# Reading a nanobody interface with monooxygenase YcnE

The target, bacterial monooxygenase YcnE: MSKITVVAKIVAKEENRELVKTELLKLVASSVKETGCINYNCLQDNDDANTFTMYENWKDAEALTLHAATPHYVAFQTAAKDAIAEFAVNKMTMLA

The starting nanobody: QVQLQESGGGLVQAGGSLRLSCAASGRTEKFDIMGWYRQAPGKEREFVATIIRSTSADYADSVKGRFTISRDNAKNTVYLQMNSLKPEDTAVYYCAARSDPYSSRTIGPFDFTIYWGQGTQVTVSS

Computed backbone of the complex, before any changes:
């Protein structure tokens, strides 16, 4: 089974930056407890405070799909769905 | 438009069983993630069970060992077998369905809609 690296870009709407930041930090706190989670980090862009990057590693693809199905992911989605201007997610293989 | 229709709720005595069904219609795309939530009067909606692609399931601690989620991928239908029912299981049960945001590359607005059914009442009498 191959580990999966996820890099996600989340751009908050300007009026919602603090809401998105708060909800992302709550998401981190719960996600790090998932059995298949290796790491789950939230980064804020130094040049654009509305832009956040998620850096995650998962034991395998099934762990990542389970993550998407968790109550804490659903809670984030419900709280933040109208607050986010842009969402991009890339699954990657760590080369180094 | 996507519609989720629950069925199978009703009145049952403690210790009894019920089987809930939820059929999705209104689109040809199959949902990667389907699940059940419940809401008792005056309480927040709470997670019950979820199933991913027919094989991986997760449960709230309060129902583990008593409830079993399963699905029929050909029909886009999810089931909840509820055994050893207790009065505290009394609630409106809602089906939920959504795509896996990680199944393919995603770019655009954060639009991973969770579709909800209308709910089916489960009442467990003592």
């Amino acid at each position: 089974m191959s580990k999966i690296t996820v890099v996600a870009k989340i751009v908050a709407k300007e009026e919602n930056r603090e809401l998105v930041k708060t909800e992302l930090l709550k998401l981190v706190a719960s996600s790090v407890k998932e059995t298949g989670c290796i790491n789950y980090n939230c980064l804020q862009d130094n040049d654009d405070a509305n832009t956040f990057t998620m850096y995650e590693n998962w034991k395998d693809a099934e762990a990542l799909t389970l993550h998407a199905a968790t109550p804490h992911y659903v809670a984030f989605q419900t709280a933040a769905k109208d607050a986010i201007a842009e969402f991009a997610v890339n699954k990657m293989t760590m080369l180094a | 438009q996507v519609q989720l229709q629950e069925s199978g709720g009703g009145l049952v005595q403690a210790g009894g069983s019920l089987r809930l069904s939820c059929a999705a219609s209104g689109r040809t795309e199959k949902f990667d993630i389907m699940g059940w939530y419940r809401q008792a009067p005056g309480k927040e909606r709470e997670f019950v069970a979820t199933i991913i692609r027919s094989t991986s399931a997760d449960y709230a601690d309060s129902v583990k060992g008593r409830f079993t989620i399963s699905r029929d991928n050909a029909k886009n239908t999810v089931y909840l077998q509820m055994n050893s029912l207790k009065p505290e299981d009394t609630a409106v049960y809602y089906c939920a369905a959504r795509s896996d945001p990680y199944s393919s590359r995603t770019i655009g607005p954060f639009d991973f809609t969770i579709y909800w059914g209308q709910g089916t009442q489960v009442t467990v009498s003592s």

The site combines a largely helical stretch of the target, Glu62 to Lys81, with a strand running from Ala85 to Lys91. The nanobody's CDR1 and CDR2 loops meet the helical part, while CDR3 spans both. Numbering is sequential along each chain, with no antibody scheme.

All structures and binding changes here are computational predictions rather than observations. Each mutant is built on and compared with the current lead, initially the starting nanobody.

## 1. Y102R

Problem: Does Y102R make the binder stick better?

Solution: No, predicted binding is far worse. In CDR3, Tyr102 nestles among target Leu64, His67, Ala68, Tyr73 and Val89, its backbone hydrogen-bonding to Lys91. The mutant cannot be placed reliably, but this largely nonpolar pocket probably suits a charge poorly.

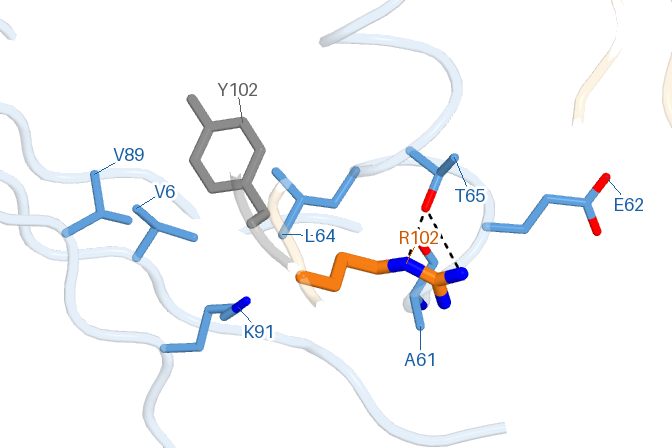
Y102R beside target Leu64, Val89 and Lys91, with the old side chain gray, the new one orange and target residues blue. Throughout, dashed lines are the polar contacts of just the one model drawn; the text goes by what most predictions agree on, which may be fewer bonds.

## 2. R53K/R98K/D100M

Problem: How does R53K/R98K/D100M alter the interaction?

Solution: The predicted interaction is diminished. Arg53 in CDR2 only grazes target Thr65. In CDR3, Arg98 hydrogen-bonds to target Gln77 and the Ala68 backbone, and Asp100 to target Thr65. Methionine's side chain cannot replace that last bond, but with an uncertain pose, no single mutation can be blamed.

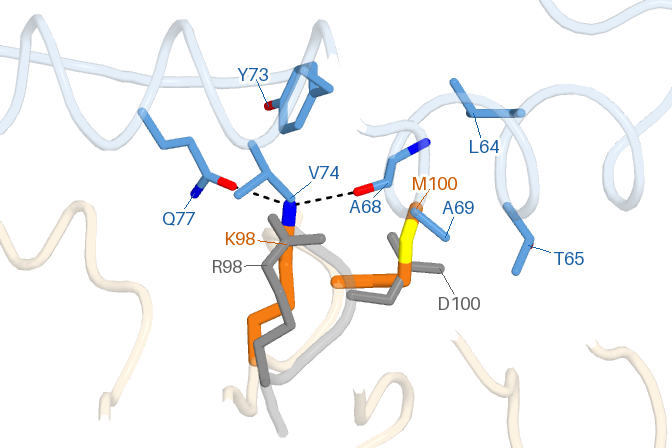
R98K and D100M near target Thr65, Ala68 and Gln77.

## 3. R98I

Problem: Does binding go down after R98I?

Solution: No, predicted binding stays level, and the lead stands. Ile98 trades arginine's hydrogen bonds for packing against target Val74, which may compensate. Binder Ser56 also loses its bond to target Glu62.

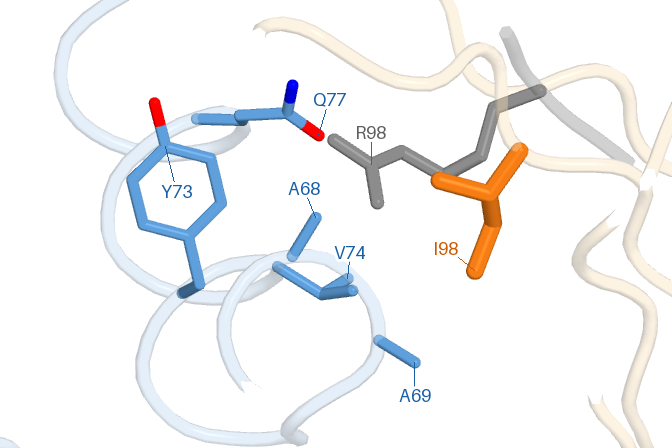
R98I near target Ala68, Val74 and Gln77.

## 4. Y102E/G108R/I114V

Problem: Is Y102E/G108R/I114V helpful, harmful or neutral?

Solution: It hurts predicted binding. In the lead's CDR3, Tyr102 fills its pocket, Gly108 pairs backbones with target Phe87, and Ile114 rests on target Val74 and Gln77. A charge in the pocket is a plausible cause, though the mutations are not separated and the mutant's placement is unreliable.

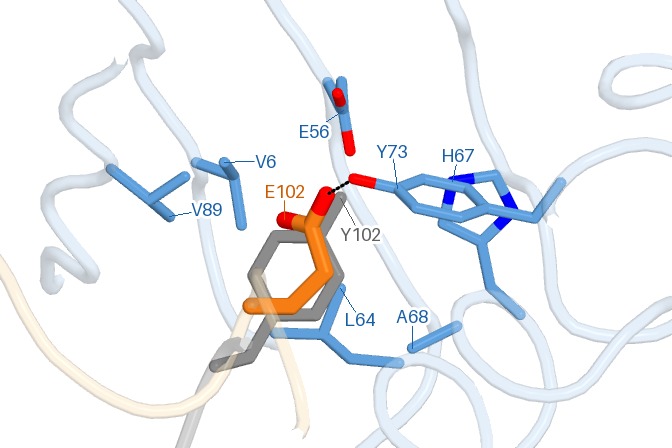
Y102E among target Leu64, His67, Tyr73 and Val89.

## 5. D100T/P101T/T106P

Problem: Does D100T/P101T/T106P improve binding?

Solution: No, computed binding is far worse. In the lead, Asp100 bonds to target Thr65, Pro101 lies against target Ala68 and Tyr73, and Thr106 touches target Phe87 while pairing backbones with Val89. Proline lacks an amide hydrogen and could disrupt that pairing, but no dependable structure confirms this or clears the other mutations.

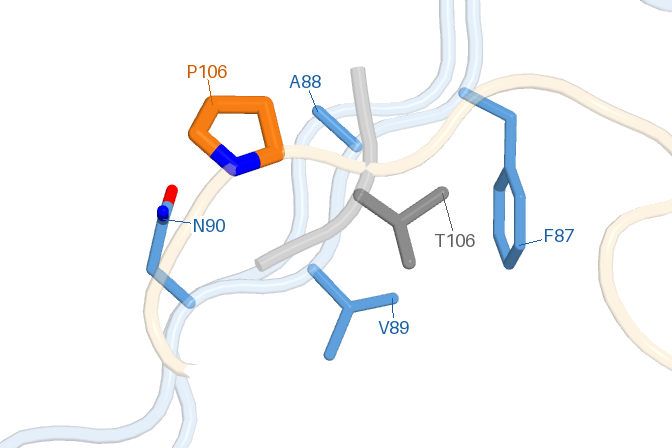
T106P beside target Phe87 to Asn90.

## 6. I33V/R105N/G108Y

Problem: What does I33V/R105N/G108Y do to the interaction?

Solution: The modelled interaction weakens. Ile33 in CDR1 covers target Ala68 and Ala69, while in CDR3 Arg105 hydrogen-bonds to target Asn90 and Gly108 to target Phe87. Shorter side chains might lose reach, and tyrosine might crowd the strand, but the pose is too uncertain to tell.

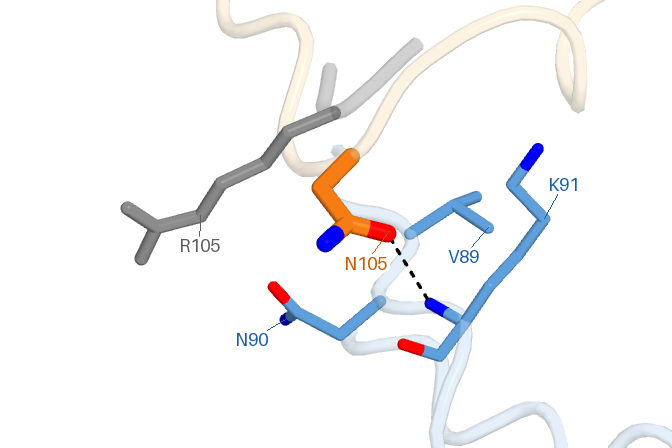
R105N beside target Val89, Asn90 and Lys91.

## 7. D58I

Problem: Does D58I lower binding?

Solution: No, predicted binding rises sharply instead. Asp58 in CDR2 has no lasting target contact, whereas isoleucine packs against target Leu66, Ala69 and Thr70. Covering this largely nonpolar patch with a hydrophobic side chain probably explains the gain. This mutant becomes the current lead.

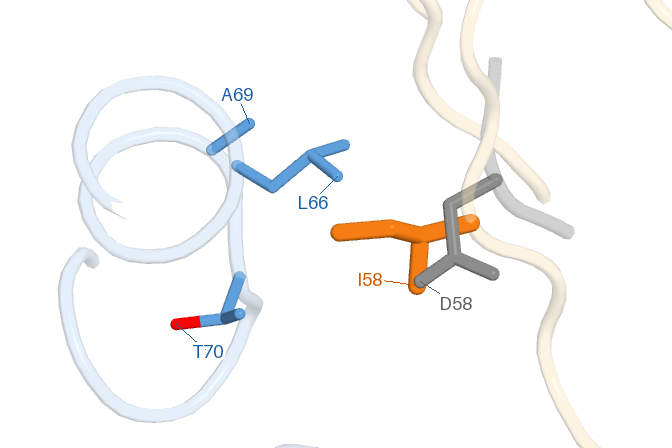
D58I beside target Leu66, Ala69 and Thr70.

## 8. T55G/S99D/I107T

Problem: Does T55G/S99D/I107T help, hurt or do neither?

Solution: It helps predicted binding. Binder positions 55 (CDR2) and 99 (CDR3) make no persistent contact before or after. Ile107 brushes target Phe87, and threonine brushes Ala88 as well. Binder Ser54 loses a bond to target Glu62 that arrived with D58I. These contacts do not explain the gain. All three mutations carry forward.

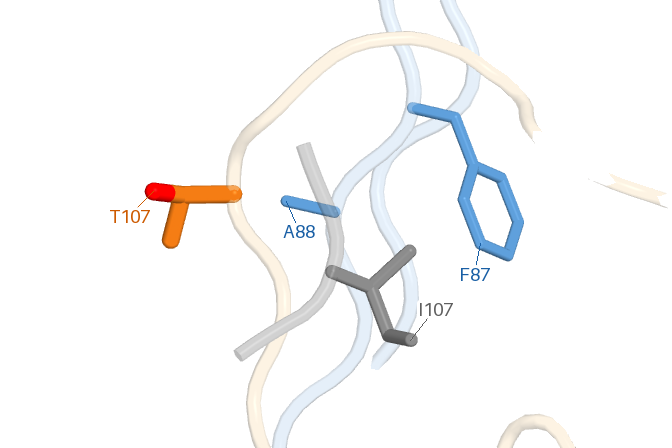
I107T near target Phe87 and Ala88, with the old binder overlaid on the new pose.

## 9. T50I/D100K/Y102F

Problem: Does T50I/D100K/Y102F tighten binding?

Solution: No, predicted binding is far worse. Ile50 in CDR2 still meets target Ala69, and Phe102 retains most pocket contacts. Lys100 reverses the charge and loses the bond to target Thr65, while binder Ile33, Ile58 and Pro101 shift their packing. Position 100 is the likeliest culprit, though it is not tested alone.

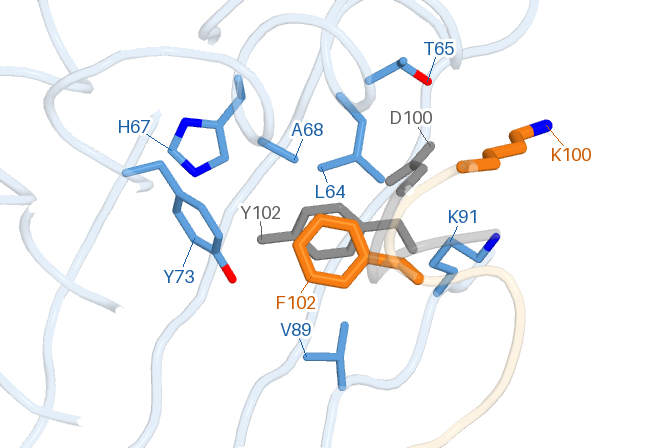
Y102F and D100K near target Leu64, Thr65 and Tyr73.

## 10. R98K

Problem: How does R98K change the interaction?

Solution: The predicted interaction is enhanced. Lys98 keeps the hydrogen bond to the target's Ala68 backbone and restores one to Gln77, lost with D58I. Binder Ser54 and Gly108 regain bonds to target Glu62 and Phe87, respectively, so the benefit may lie in the overall fit. R98K joins the current lead.

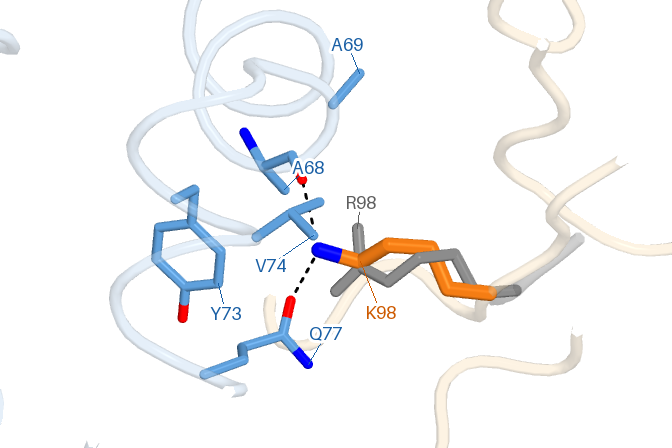
R98K near target Ala68 and Gln77.

## 11. S103K

Problem: Does binding drop with S103K?

Solution: No, computed binding stays level. Serine and lysine alike only skim target Lys91, suggesting that this CDR3 side chain is peripheral. The lead keeps serine.

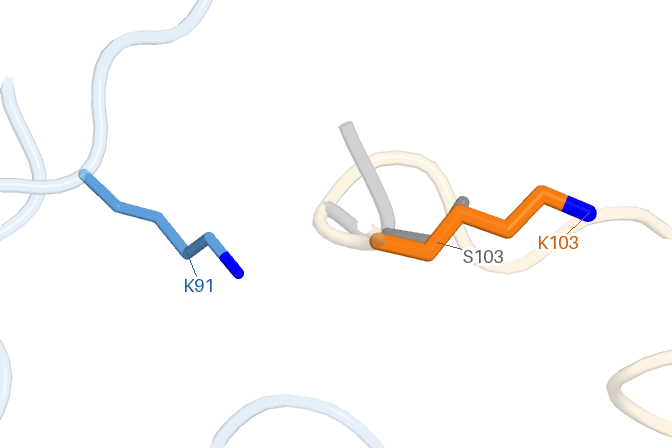
S103K beside target Lys91.

## 12. I58L/K98F/S103A

Problem: How would you rate I58L/K98F/S103A?

Solution: Neutral in the prediction, so the lead stands. Leu58 keeps the contacts with target Leu66 and Thr70 and adds Ala69. Phe98 exchanges lysine's hydrogen bonds for contact with target Val74, and Ala103 remains peripheral. Nonpolar gains may offset polar losses.

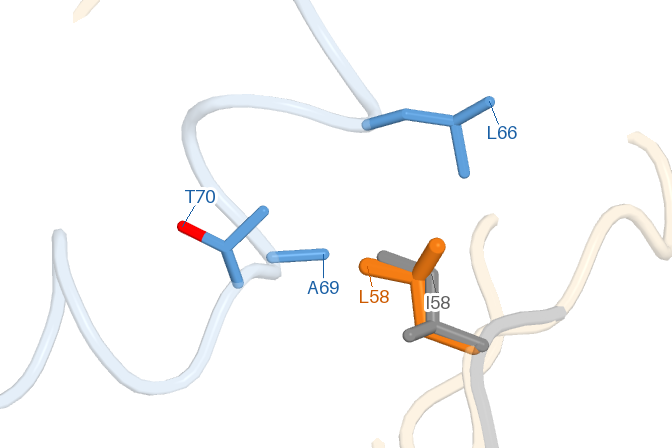
I58L beside target Leu66, Ala69 and Thr70.

## 13. I33P/D100S/S103N

Problem: Does I33P/D100S/S103N make the binder hold on better?

Solution: No, it makes predicted binding worse. Pro33 keeps target Ala69 but loses Ala68, Ser100 gives up aspartate's bond and packing with target Thr65, and Asn103 still grazes target Lys91. Either loss along the helix could contribute.

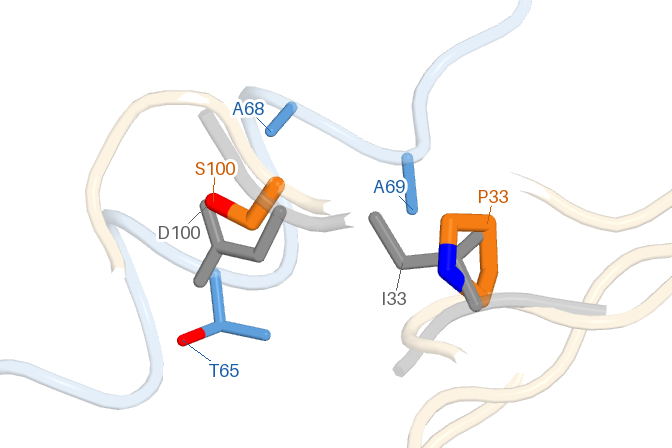
I33P and D100S near target Thr65, Ala68 and Ala69.

## 14. K98I

Problem: How does K98I affect the interaction?

Solution: The modelled interaction is essentially unaltered, and lysine stays. Ile98 again swaps hydrogen bonds for packing against target Val74, while binder Asp100 loses its bond to target Thr65. Isoleucine thus ties with both arginine and lysine, in different backgrounds, although lysine beats arginine. The contacts do not resolve this.

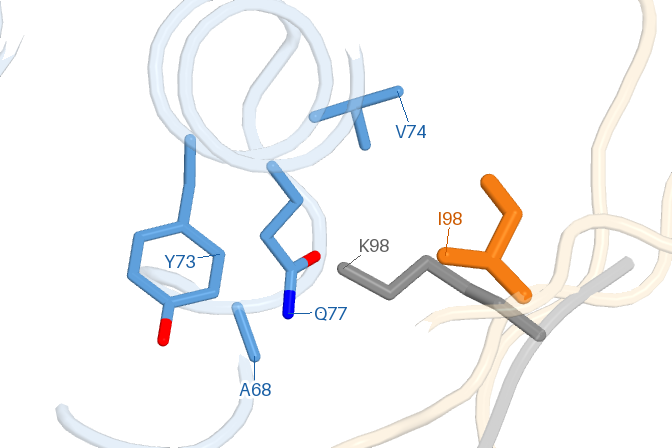
K98I near target Ala68, Val74 and Gln77.

## 15. I58L/K98R/F112G

Problem: Does binding fall after I58L/K98R/F112G?

Solution: Yes, predicted binding goes down. Leu58 packs as isoleucine does, but Arg98 loses the bond to target Ala68. In CDR3, Gly112 gives up phenylalanine's packing against target Phe87 and its backbone bond to Gln77. Binder Thr106 and Gly108 also lose their pairing with the target strand. That loosening, or the reversal of R98K, may contribute.

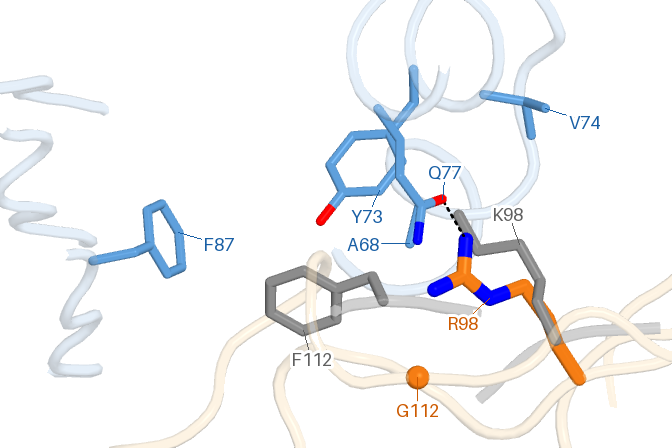
K98R and F112G near target Ala68, Gln77 and Phe87.

## 16. T50V

Problem: Is T50V helpful, harmful or neutral?

Solution: It is predicted to be neutral and is not kept. Valine resembles threonine in shape and likewise rests on target Ala69, so the hydroxyl seems dispensable.

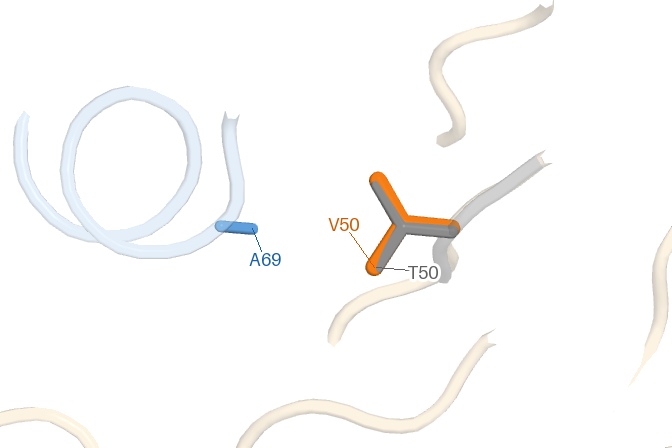
T50V beside target Ala69.

## 17. Y102M

Problem: Does Y102M strengthen binding?

Solution: No, predicted binding stays roughly where it was. Met102 keeps the backbone bond to target Lys91 and the pocket contacts, except Val6, which tyrosine reaches in the current lead. A flexible hydrophobic chain can apparently replace the ring. The lead is unchanged.

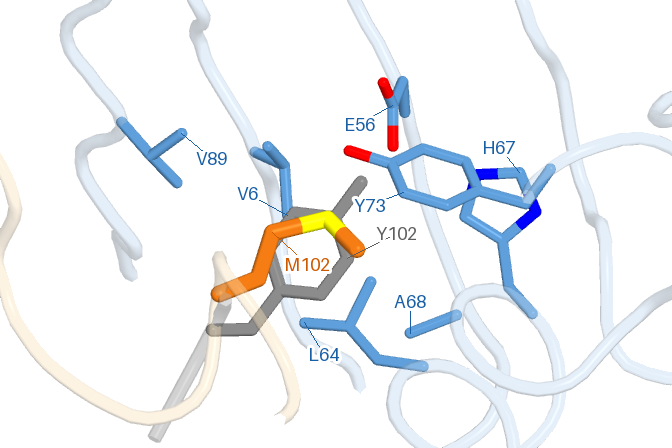
Y102M among target Val6, Leu64, Tyr73 and Val89.

## 18. Y102F

Problem: How does Y102F alone alter the interaction?

Solution: It leaves the computed interaction about the same, and tyrosine stays. Phe102 keeps every pocket contact without the hydroxyl, which suggests that mutant 9 suffers from its other mutations or their combination.

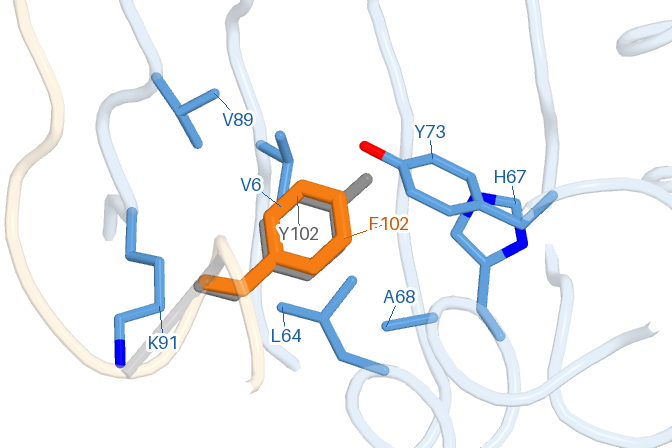
Y102F among target Val6, His67, Tyr73 and Lys91.

## 19. F112G

Problem: Does binding go down after F112G alone?

Solution: No, predicted binding stays level, and the lead stands. Gly112 loses the packing against target Phe87 and the bond to Gln77. Those contacts appear dispensable, perhaps because binder Thr106 and Phe110 also cover target Phe87. This mutation alone therefore does not explain mutant 15.

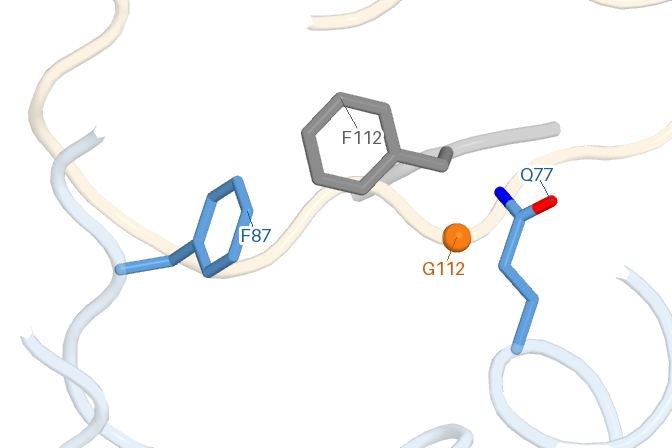
F112G near target Gln77 and Phe87.

## What this target wants

The best design is mutant 10, which carries T55G/D58I/R98K/S99D/I107T and is predicted to bind far better than the start.

Its sequence: QVQLQESGGGLVQAGGSLRLSCAASGRTEKFDIMGWYRQAPGKEREFVATIIRSGSAIYADSVKGRFTISRDNAKNTVYLQMNSLKPEDTAVYYCAAKDDPYSSRTTGPFDFTIYWGQGTQVTVSS

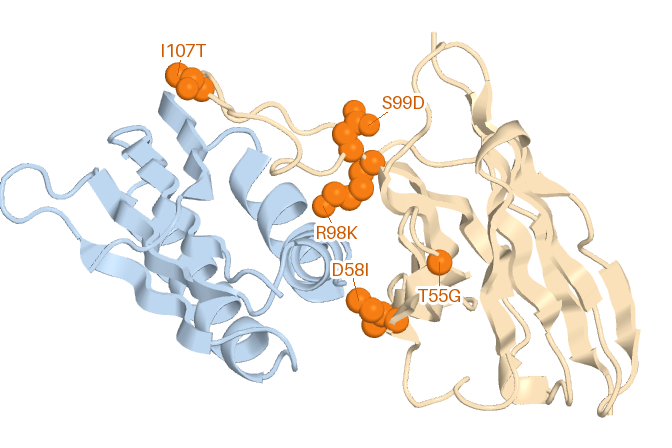
The final complex, with the target pale blue, the binder pale orange and side chains that differ from the start as orange spheres.

The predictions favor hydrophobic side chains at two binder positions. At 58, isoleucine covers target Leu66 and Thr70, and leucine appears acceptable. At 102, tyrosine, phenylalanine or methionine fills the pocket around target Leu64, Tyr73 and Val89. At binder position 98, lysine is favored over arginine, though isoleucine does comparably. T55G/S99D/I107T is supported only as a group.

The predictions disfavor charge at binder position 102. They also support keeping Asp100 against target Thr65, Ile33 on the helix, and Thr106 and Gly108 paired with the target strand, although that evidence comes only from combined mutations. Binder Ile52 and Phe110 pack broadly but are untested, while positions 50, 103 and 112 tolerate the single mutations tried.